# Reshaping a nanobody against a clan AA aspartic protease

Our target is a clan AA aspartic protease from Chloroflexota: MGHIYVDSIIQSKDGERTVKMSVDTGSTFSMLPQALVAELAMMQLPGWKQKVELADGSVKEYPVAIGTIEVAGRKSTGERVLIAEVSEPVLGVLTLEALGLTVDPTTREVKASRSWQARGPWEARPIA

Our starting binder is this nanobody: EVQLVESGGGLVQAGGSLRLSCVASGITVEDSYLAWYRQPPGNERDWVATIFDDIPPYADSVKGRFTVSRDNAKNTLYLQMNSLEPEDTATYYCWDQENDIWGQGTLVTVSS

Predicted starting complex, target first:
């Protein structure tokens, strides 16, 4: 499958940065590289890690940051994101749904869903 | 100098409620990244909740039972804990990210 990218604004209380995020409907959580989290001084949750089941059935733990993600004029505040060793930021399913966005499989573009609410209450589904 | 002082802990029966306070000085609660953590006996500190205006993030184990809030005039962060369970027994801390400062903690004991 070809890669789908969107321009995203990632915000913290101390700043914001526009980045391209790779859309991955196979990832529950969005992921940011540590360098970006540090650059924005995003809130990180010391001592707490999110457990995630990978496609091969193994479980991995990721540190978590909290911030605001905006795509196509839609914001998700208080978004929990994984801090991961990724070459580029990843936009996951929970963030897409919080923003009211979906992937059009024919055009391979991200578009607004029919949601008229910018963000609903959202809870990650951790393994533990 | 930044200081965080927790209070409101105590002994409570399962199903009960407590409200914890964290009074800050040297920082403004409104402008700070603050969170509640807890440390159960014999375990490491674990994240509980983070203050955000509309929809604060909570740990799954406390969602629906705990509520964070703040009173900017009193420069105080709150944790309202309802439907307490014995597994909620812990020392509760507030934490400020910018200065990496922890309060001294307040002990909550939930009896079965």
């Amino acid at each position: 499958m070809g890669h789908i990218y969107v321009d995203s604004i990632i915000q913290s209380k101390d700043g914001e940065r526009t980045v391209k995020m790779s859309v991955d409907t196979g990832s529950t959580f969005s992921m940011l590289p540590q360098a970006l989290v540090a650059e924005l001084a995003m809130m990180q949750l010391p001592g707490w890690k999110q457990k995630v089941e990978l496609a091969d059935g193994s479980v991995k733990e990721y540190p978590v940051a909290i911030g605001t993600i905006e795509v196509a004029g839609r914001k998700s505040t208080g978004e929990r994101v994984l801090i991961a060793e990724v070459s580029e930021p990843v936009l996951g399913v929970l963030t897409l749904e919080a923003l009211g966005l979906t992937v059009d499989p024919t055009t391979r573009e991200v578009k607004a869903s029919r949601s008229w609410q910018a963000r609903g209450p959202w809870e990650a589904r951790p393994i533990a | 100098e930044v200081q965080l002082v927790e209070s409101g802990g105590g002994l409570v029966q399962a199903g009960g409620s407590l409200r914890l306070s964290c009074v800050a000085s040297g920082i403004t609660v409104e402008d700070s990244y603050l969170a509640w953590y807890r440390q159960p006996p014999g375990n490491e500190r674990d994240w509980v909740a983070t203050i955000f205006d509309d929809i604060p993030p909570y740990a799954d184990s406390v969602k629906g039972r705990f509520t964070v809030s703040r009173d900017n005039a009193k420069n105080t962060l709150y944790l309202q804990m309802n439907s307490l369970e014995p597994e909620d027994t812990a020392t509760y801390y507030c934490w400020d990210q910018e200065n990496d400062i922890w309060g001294q903690g307040t002990l909550v004991t939930v009896s079965s």

The site combines target strands, carrying I66, G67, T77, G78 and R80, with target loops, carrying K13 and the stretch from A41 to W48. At the start, the binder's CDR2 lies over the strands, while CDR1 and CDR3 meet the loops around target M43. Framework residues Y37 and W47 also take part. Numbering is sequential along each chain and follows no antibody scheme.

Nobody has measured binding here: every structure and outcome is a computed prediction. Let's take the trials in order, each built on the best design so far and compared with it.

## Trial 1: L34->Y + F52->Y

With L34->Y + F52->Y, the design is expected to be a stronger binder, and both swaps carry forward. In CDR2, F52 rests on target I66 and G78; tyrosine extends that coverage to G67 and T77. Position 34, in CDR1, only grazes target M43 either way. Elsewhere, binder D46 gains a hydrogen bond to target W48, while binder Q97 loses its bonds to the backbone of target M42 and Q44. The wider reach of Y52 is a plausible cause, but we cannot separate the swaps.

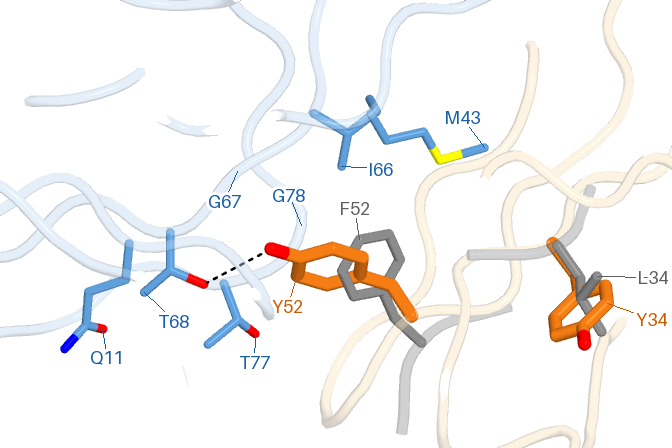
F52->Y + L34->Y near target M43, I66, G67, T77 and G78, with old side chains gray, new ones orange and target residues blue. The close-ups each come from a single predicted structure, whose polar contacts are dashed; the text goes by what most predictions agree on, which may be fewer bonds.

## Trial 2: D54->M + W95->I

D54->M + W95->I scores far below the best design so far. Beforehand, W95 in CDR3 lies against target M43 and P46, and D54 in CDR2 brushes target T77. Afterward, the binder cannot be placed reliably. Isoleucine may be too small to replace the broad indole, though the methionine could also contribute.

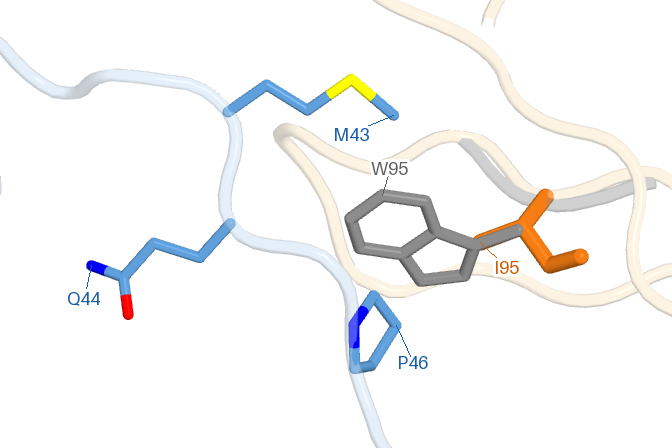
W95->I laid onto the earlier pose, beside target M43, Q44 and P46.

## Trial 3: Y52->I + I55->M

The calculation strongly disfavors Y52->I + I55->M, both in CDR2. Y52 covers target I66, G67, T77 and G78, whereas I55 only skims the last two. The variant has no dependable pose. Glycines leave the strand backbone exposed, which may suit a flat ring better than a branched chain, but neither swap is tested alone.

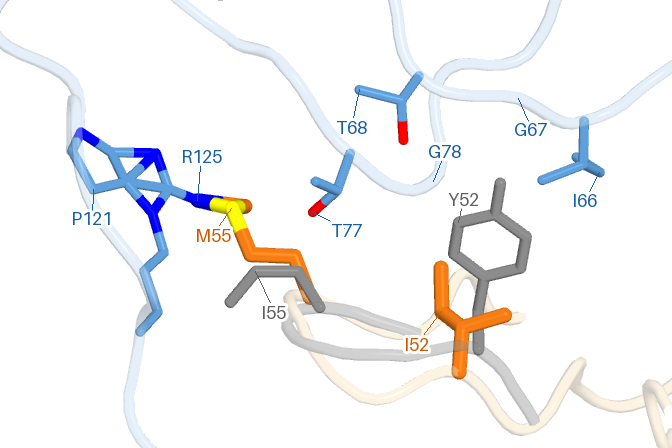
Y52->I + I55->M, with target residues including I66, G67, T77 and G78.

## Trial 4: I55->Y + Q97->L

I55->Y + Q97->L is expected to give a much weaker binder. In the best design so far, Q97 in CDR3 hydrogen-bonds to the backbone of target A41 and leans on M43, while binder I55 sits at the edge of the interface. The prediction settles on no clear arrangement for the variant, and either swap could be responsible.

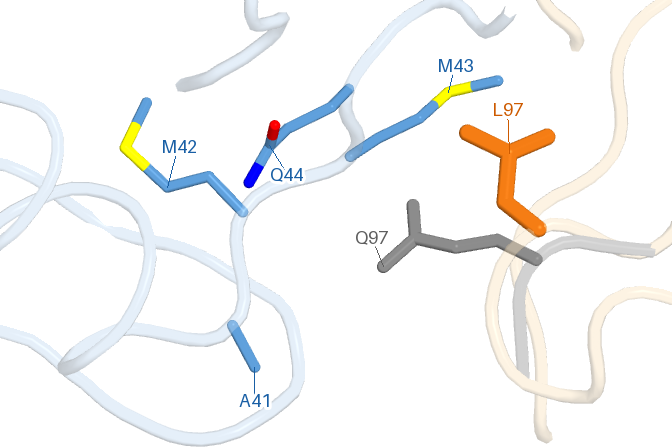
Q97->L laid onto the earlier pose, beside target A41 through Q44.

## Trial 5: Q97->L

Q97->L alone scores below the best design so far. Leucine keeps the contact with target M43 and reaches P46, but the hydrogen bond to target A41 goes and the binder adopts a different pose. Leucine's shape may fit this loop poorly in the original orientation. The loss is smaller than in trial 4, suggesting that I55->Y adds harm there.

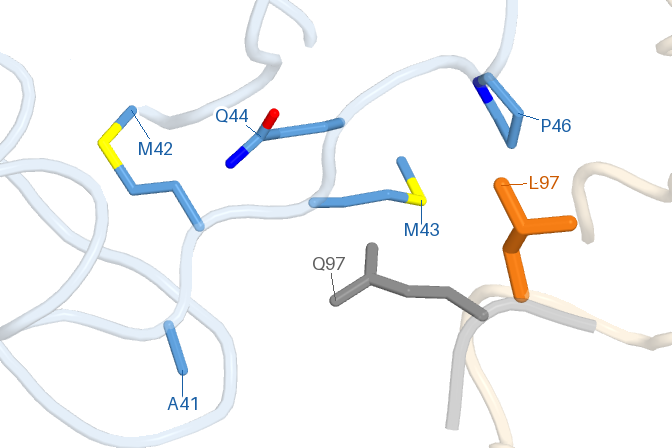
Q97->L with target A41, M42, M43, Q44 and P46.

## Trial 6: D31->W + I55->Y

D31->W + I55->Y is heavily disfavored by the calculation. Both original residues make only glancing contact: D31, in CDR1, with target K13, and binder I55 with target T77 and G78. No trustworthy pose emerges with the two aromatics. Added bulk may be the trouble, but such light contacts do not explain the size of the loss.

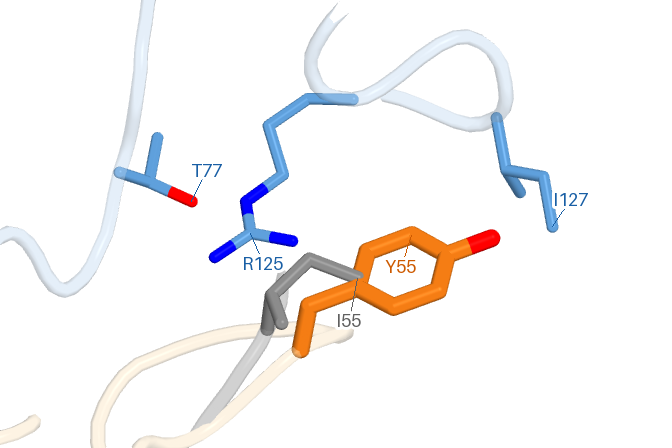
I55->Y laid onto the earlier pose, with target T77, R125 and I127.

## Trial 7: Y33->F

With Y33->F, we expect a much weaker binder. This CDR1 tyrosine nestles against target K13 and M43 and hydrogen-bonds to the K13 backbone. Phenylalanine lacks only the hydroxyl, yet the binder's placement becomes uncertain. We can infer that the hydroxyl matters in this design, probably through that bond.

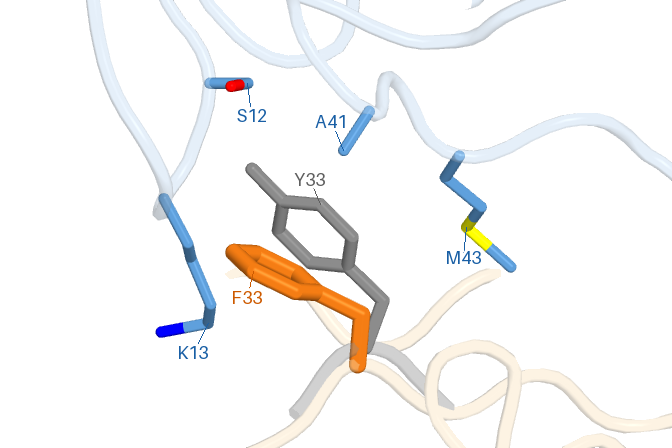
Y33->F laid onto the earlier pose, among target S12, K13, A41 and M43.

## Trial 8: D31->Y + A35->L

The CDR1 pair D31->Y + A35->L scores far below the best design so far. Binder D31 just reaches target K13, and binder A35 just reaches target M43. With both enlarged, there is no reliable complex to inspect. Leucine might crowd neighboring binder side chains, but the contacts leave the cause open.

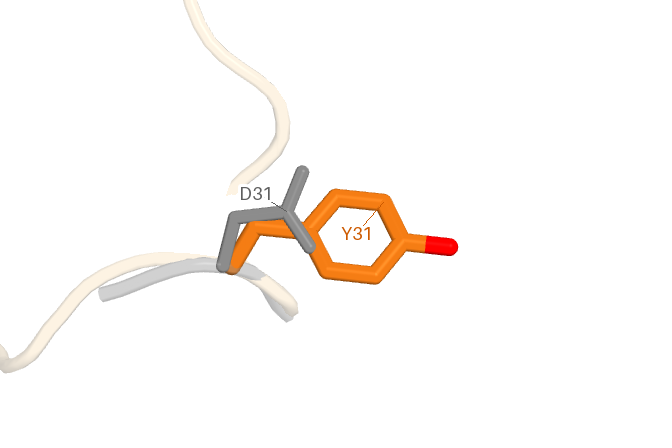
D31->Y laid onto the earlier pose, with no target residue close enough to draw.

## Trial 9: Y33->F + I55->E

Y33->F + I55->E is strongly disfavored. The binder again gives up the hydroxyl that bonds to the target K13 backbone, now adding a negative charge near target T77 and G78, and its position is left unresolved. Since Y33->F alone does great harm, we learn little about the glutamate.

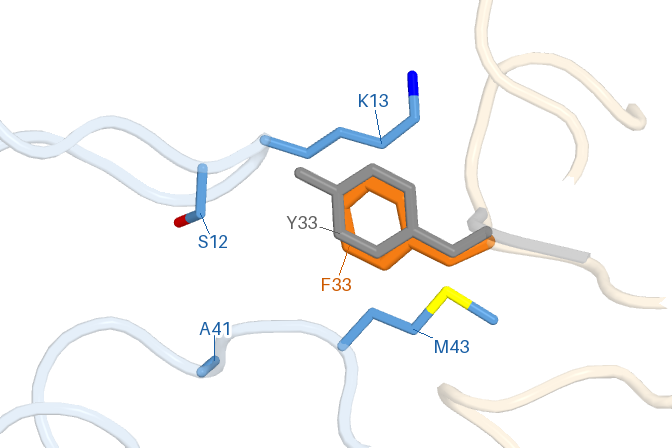
Y33->F laid onto the earlier pose, near target S12, K13, A41 and M43.

## Trial 10: Y58->H + Q97->W

Y58->H + Q97->W scores above the best design so far and replaces it. Tryptophan gives up glutamine's hydrogen bond to target A41 but spreads across target K13, M42 and M43. Position 58, in CDR2, has no steady target contact before or after. Binder Y52 also gains target M43, while binder P57 slips off target I66. A broad ring at 97 may repay the lost bond in a way leucine cannot, although this trial does not isolate it.

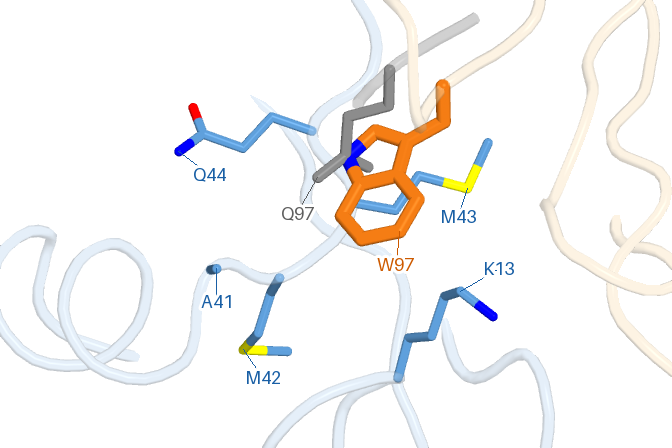
Q97->W with target K13 and A41 through Q44.

## Trial 11: D53->Q + P57->I

The calculation favors D53->Q + P57->I, and both CDR2 swaps are kept. Proline hardly reaches target G78, whereas isoleucine settles against I66, G78 and R80. Binder position 53 loosens its contact with target T77 as binder I55 closes in on it, and binder D31 loses a backbone hydrogen bond to target K13. Better nonpolar packing at 57 is a likely contributor, with the glutamine's share unknown.

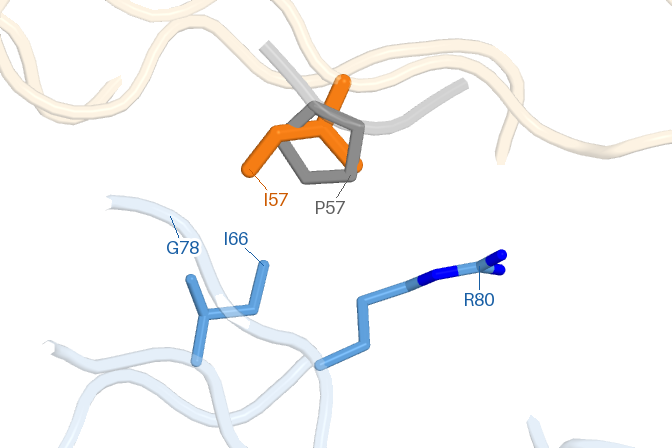
P57->I with target I66, G78 and R80.

## Trial 12: T50->S + I55->P

T50->S + I55->P is expected to be a much weaker binder. In CDR2, T50 sits against target M43 and I66, and binder I55 against target T77. The variant yields no credible pose. Serine removes a methyl group from a hydrophobic contact, and proline restricts the loop backbone; either could be costly.

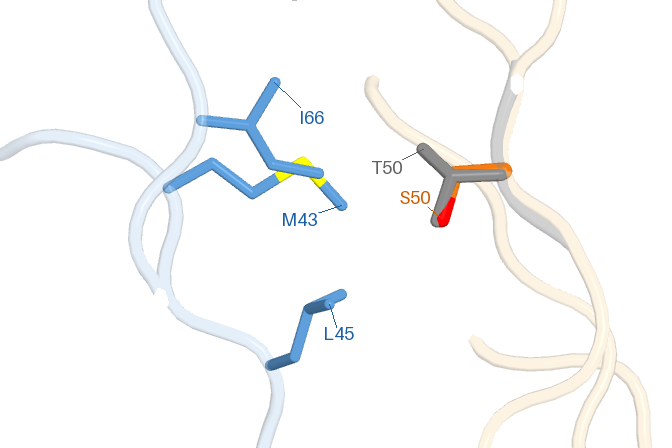
T50->S laid onto the earlier pose, beside target M43, L45 and I66.

## Trial 13: I55->K

I55->K scores about level with the best design so far, so isoleucine stays. Lysine preserves the packing against target T77 and adds a hydrogen bond to its backbone. Perhaps the new bond only offsets the cost of ordering a flexible side chain and drawing it out of water.

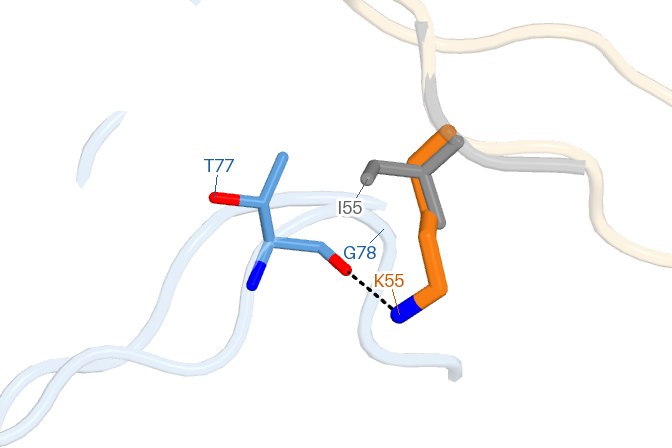
I55->K with target T77 and G78.

## Trial 14: H58->Y

H58->Y, restoring the starting residue, is favored by the calculation and carried forward. Either ring only brushes target R80, and binder W97 loses its contact with target M42, so the contacts do not explain the gain. The result does suggest that the benefit in trial 10 comes from Q97->W.

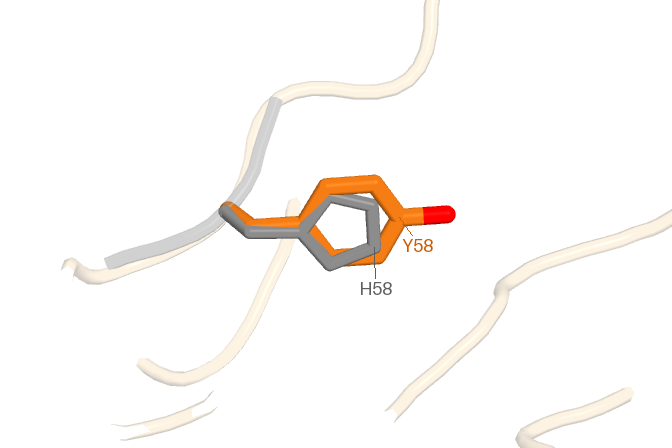
H58->Y, with no target residue close enough to draw.

## Trial 15: Y52->H

Y52->H scores far below the best design so far. By now the tyrosine spans target M43, I66, G67, T77 and G78, linking loop and strands. With histidine, the model cannot place the binder with any certainty. This smaller, more polar ring probably covers the patch poorly.

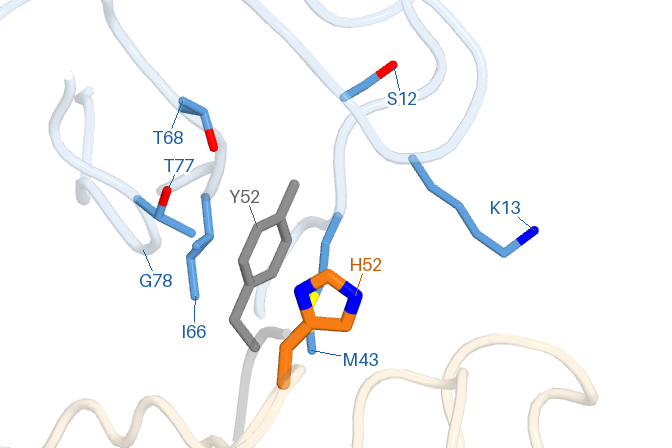
Y52->H laid onto the earlier pose, with target residues including M43, I66, T77 and G78.

## Trial 16: T50->A + I57->Y

We expect a much weaker binder from T50->A + I57->Y. Alanine trades threonine's contacts with target M43 and I66 for L45. Tyrosine keeps target I66 and R80, reaches W48 and hydrogen-bonds to the G78 backbone. Binder W97 regains target M42, but binder D46, Y52 and W95 lose contact with target W48, G67 and M43, respectively. The new contacts seem to come at the expense of the central fit, and we cannot assign that to one swap.

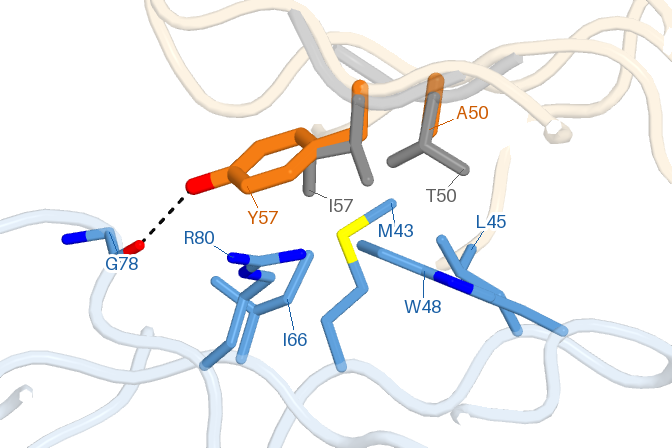
T50->A + I57->Y, with the old binder laid onto the new pose, among target M43, L45, W48, I66, G78 and R80.

## Trial 17: Y52->P + W97->Y

Y52->P + W97->Y is sharply disfavored by the calculation. One swap removes the ring covering the target strands, and the other shrinks the ring against target K13 and M43. No convincing pose remains. Losing Y52 could be enough, given trial 15, so tyrosine at 97 cannot be judged.

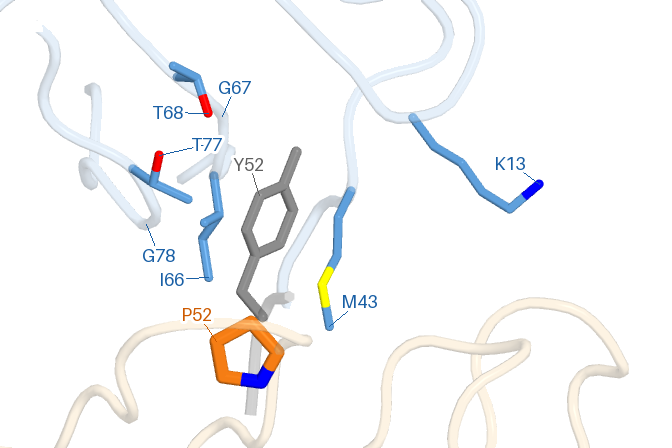
Y52->P laid onto the earlier pose, with target residues including M43, I66, G67, T77 and G78.

## Trial 18: Y52->S + E98->D

With Y52->S + E98->D, the variant scores far below the best design so far. Tyrosine's broad footprint dwindles to a light touch on target I66 and G78, and binder Q53 loses its packing against target T77. In CDR3, aspartate preserves glutamate's salt bridge to target K13. New loop contacts from binder D31 and W97 do not compensate. The missing ring is the likelier cause.

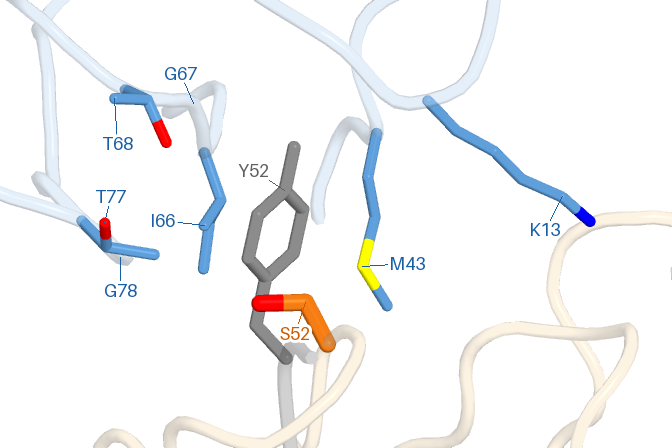
Y52->S with target residues including M43, I66, G67, T77 and G78.

## Trial 19: I57->T

I57->T is expected to make a much weaker binder. Isoleucine lies against target I66, G78 and R80; with threonine, the complex is no longer predicted reliably. Both side chains branch at the beta carbon, so isoleucine's extra length and nonpolar surface are probably what count.

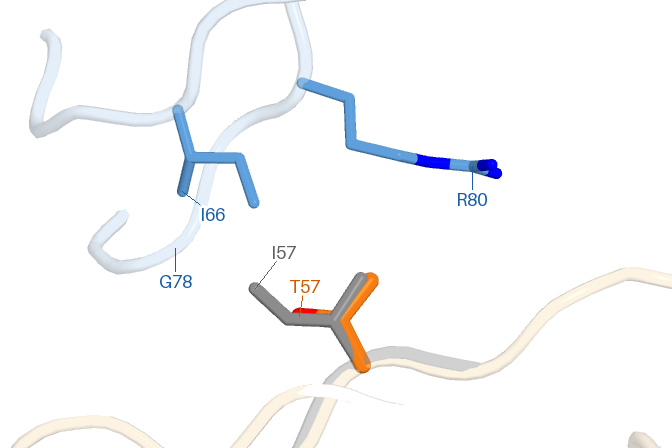
I57->T laid onto the earlier pose, beside target I66, G78 and R80.

## The final design and what this target wants

The overall best design comes from trial 14: EVQLVESGGGLVQAGGSLRLSCVASGITVEDSYYAWYRQPPGNERDWVATIYQDIPIYADSVKGRFTVSRDNAKNTLYLQMNSLEPEDTATYYCWDWENDIWGQGTLVTVSS

It carries L34->Y + F52->Y + D53->Q + P57->I + Q97->W, scores far above the start, and has a confidently predicted interface.

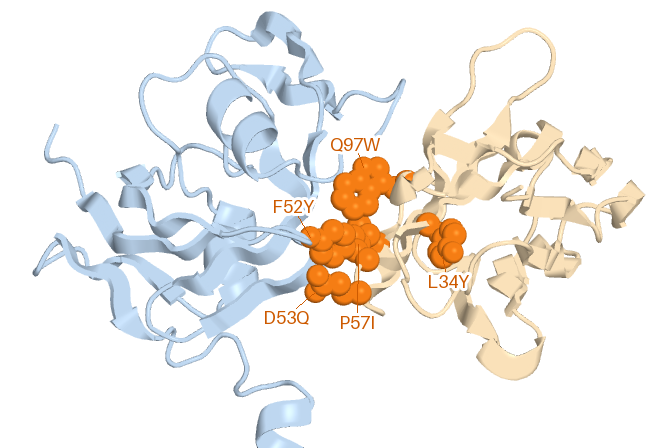
The whole final complex, with the target pale blue, the binder pale orange and side chains that differ from the start as orange spheres.

The predictions favor broad aromatic and nonpolar coverage of target M43 and the neighboring strands. On the binder, that means tyrosine at 52, isoleucine at 57 and tryptophan at 97. Binder T50 and W95 complete the packing around target M43 and appear worth keeping, although they are changed only in pairs.

The calculation also prefers tyrosine to phenylalanine at binder position 33, even though its hydrogen bond is not seen in the final model, and tyrosine to histidine at 58, for no clear reason. Around this center, binder E98 and D60 form modelled salt bridges with target K13 and R80. Framework residues Y37, D46, W47 and W102 meet the target loop from L45 to W48.

The predictions argue against smaller or nonaromatic residues at binder position 52, threonine at 57 and leucine at 97. Position 55 accepts lysine without gain, but pairs that put aromatics at 31 or 55 all fare badly, so a light contact is no assurance that a position is free to change.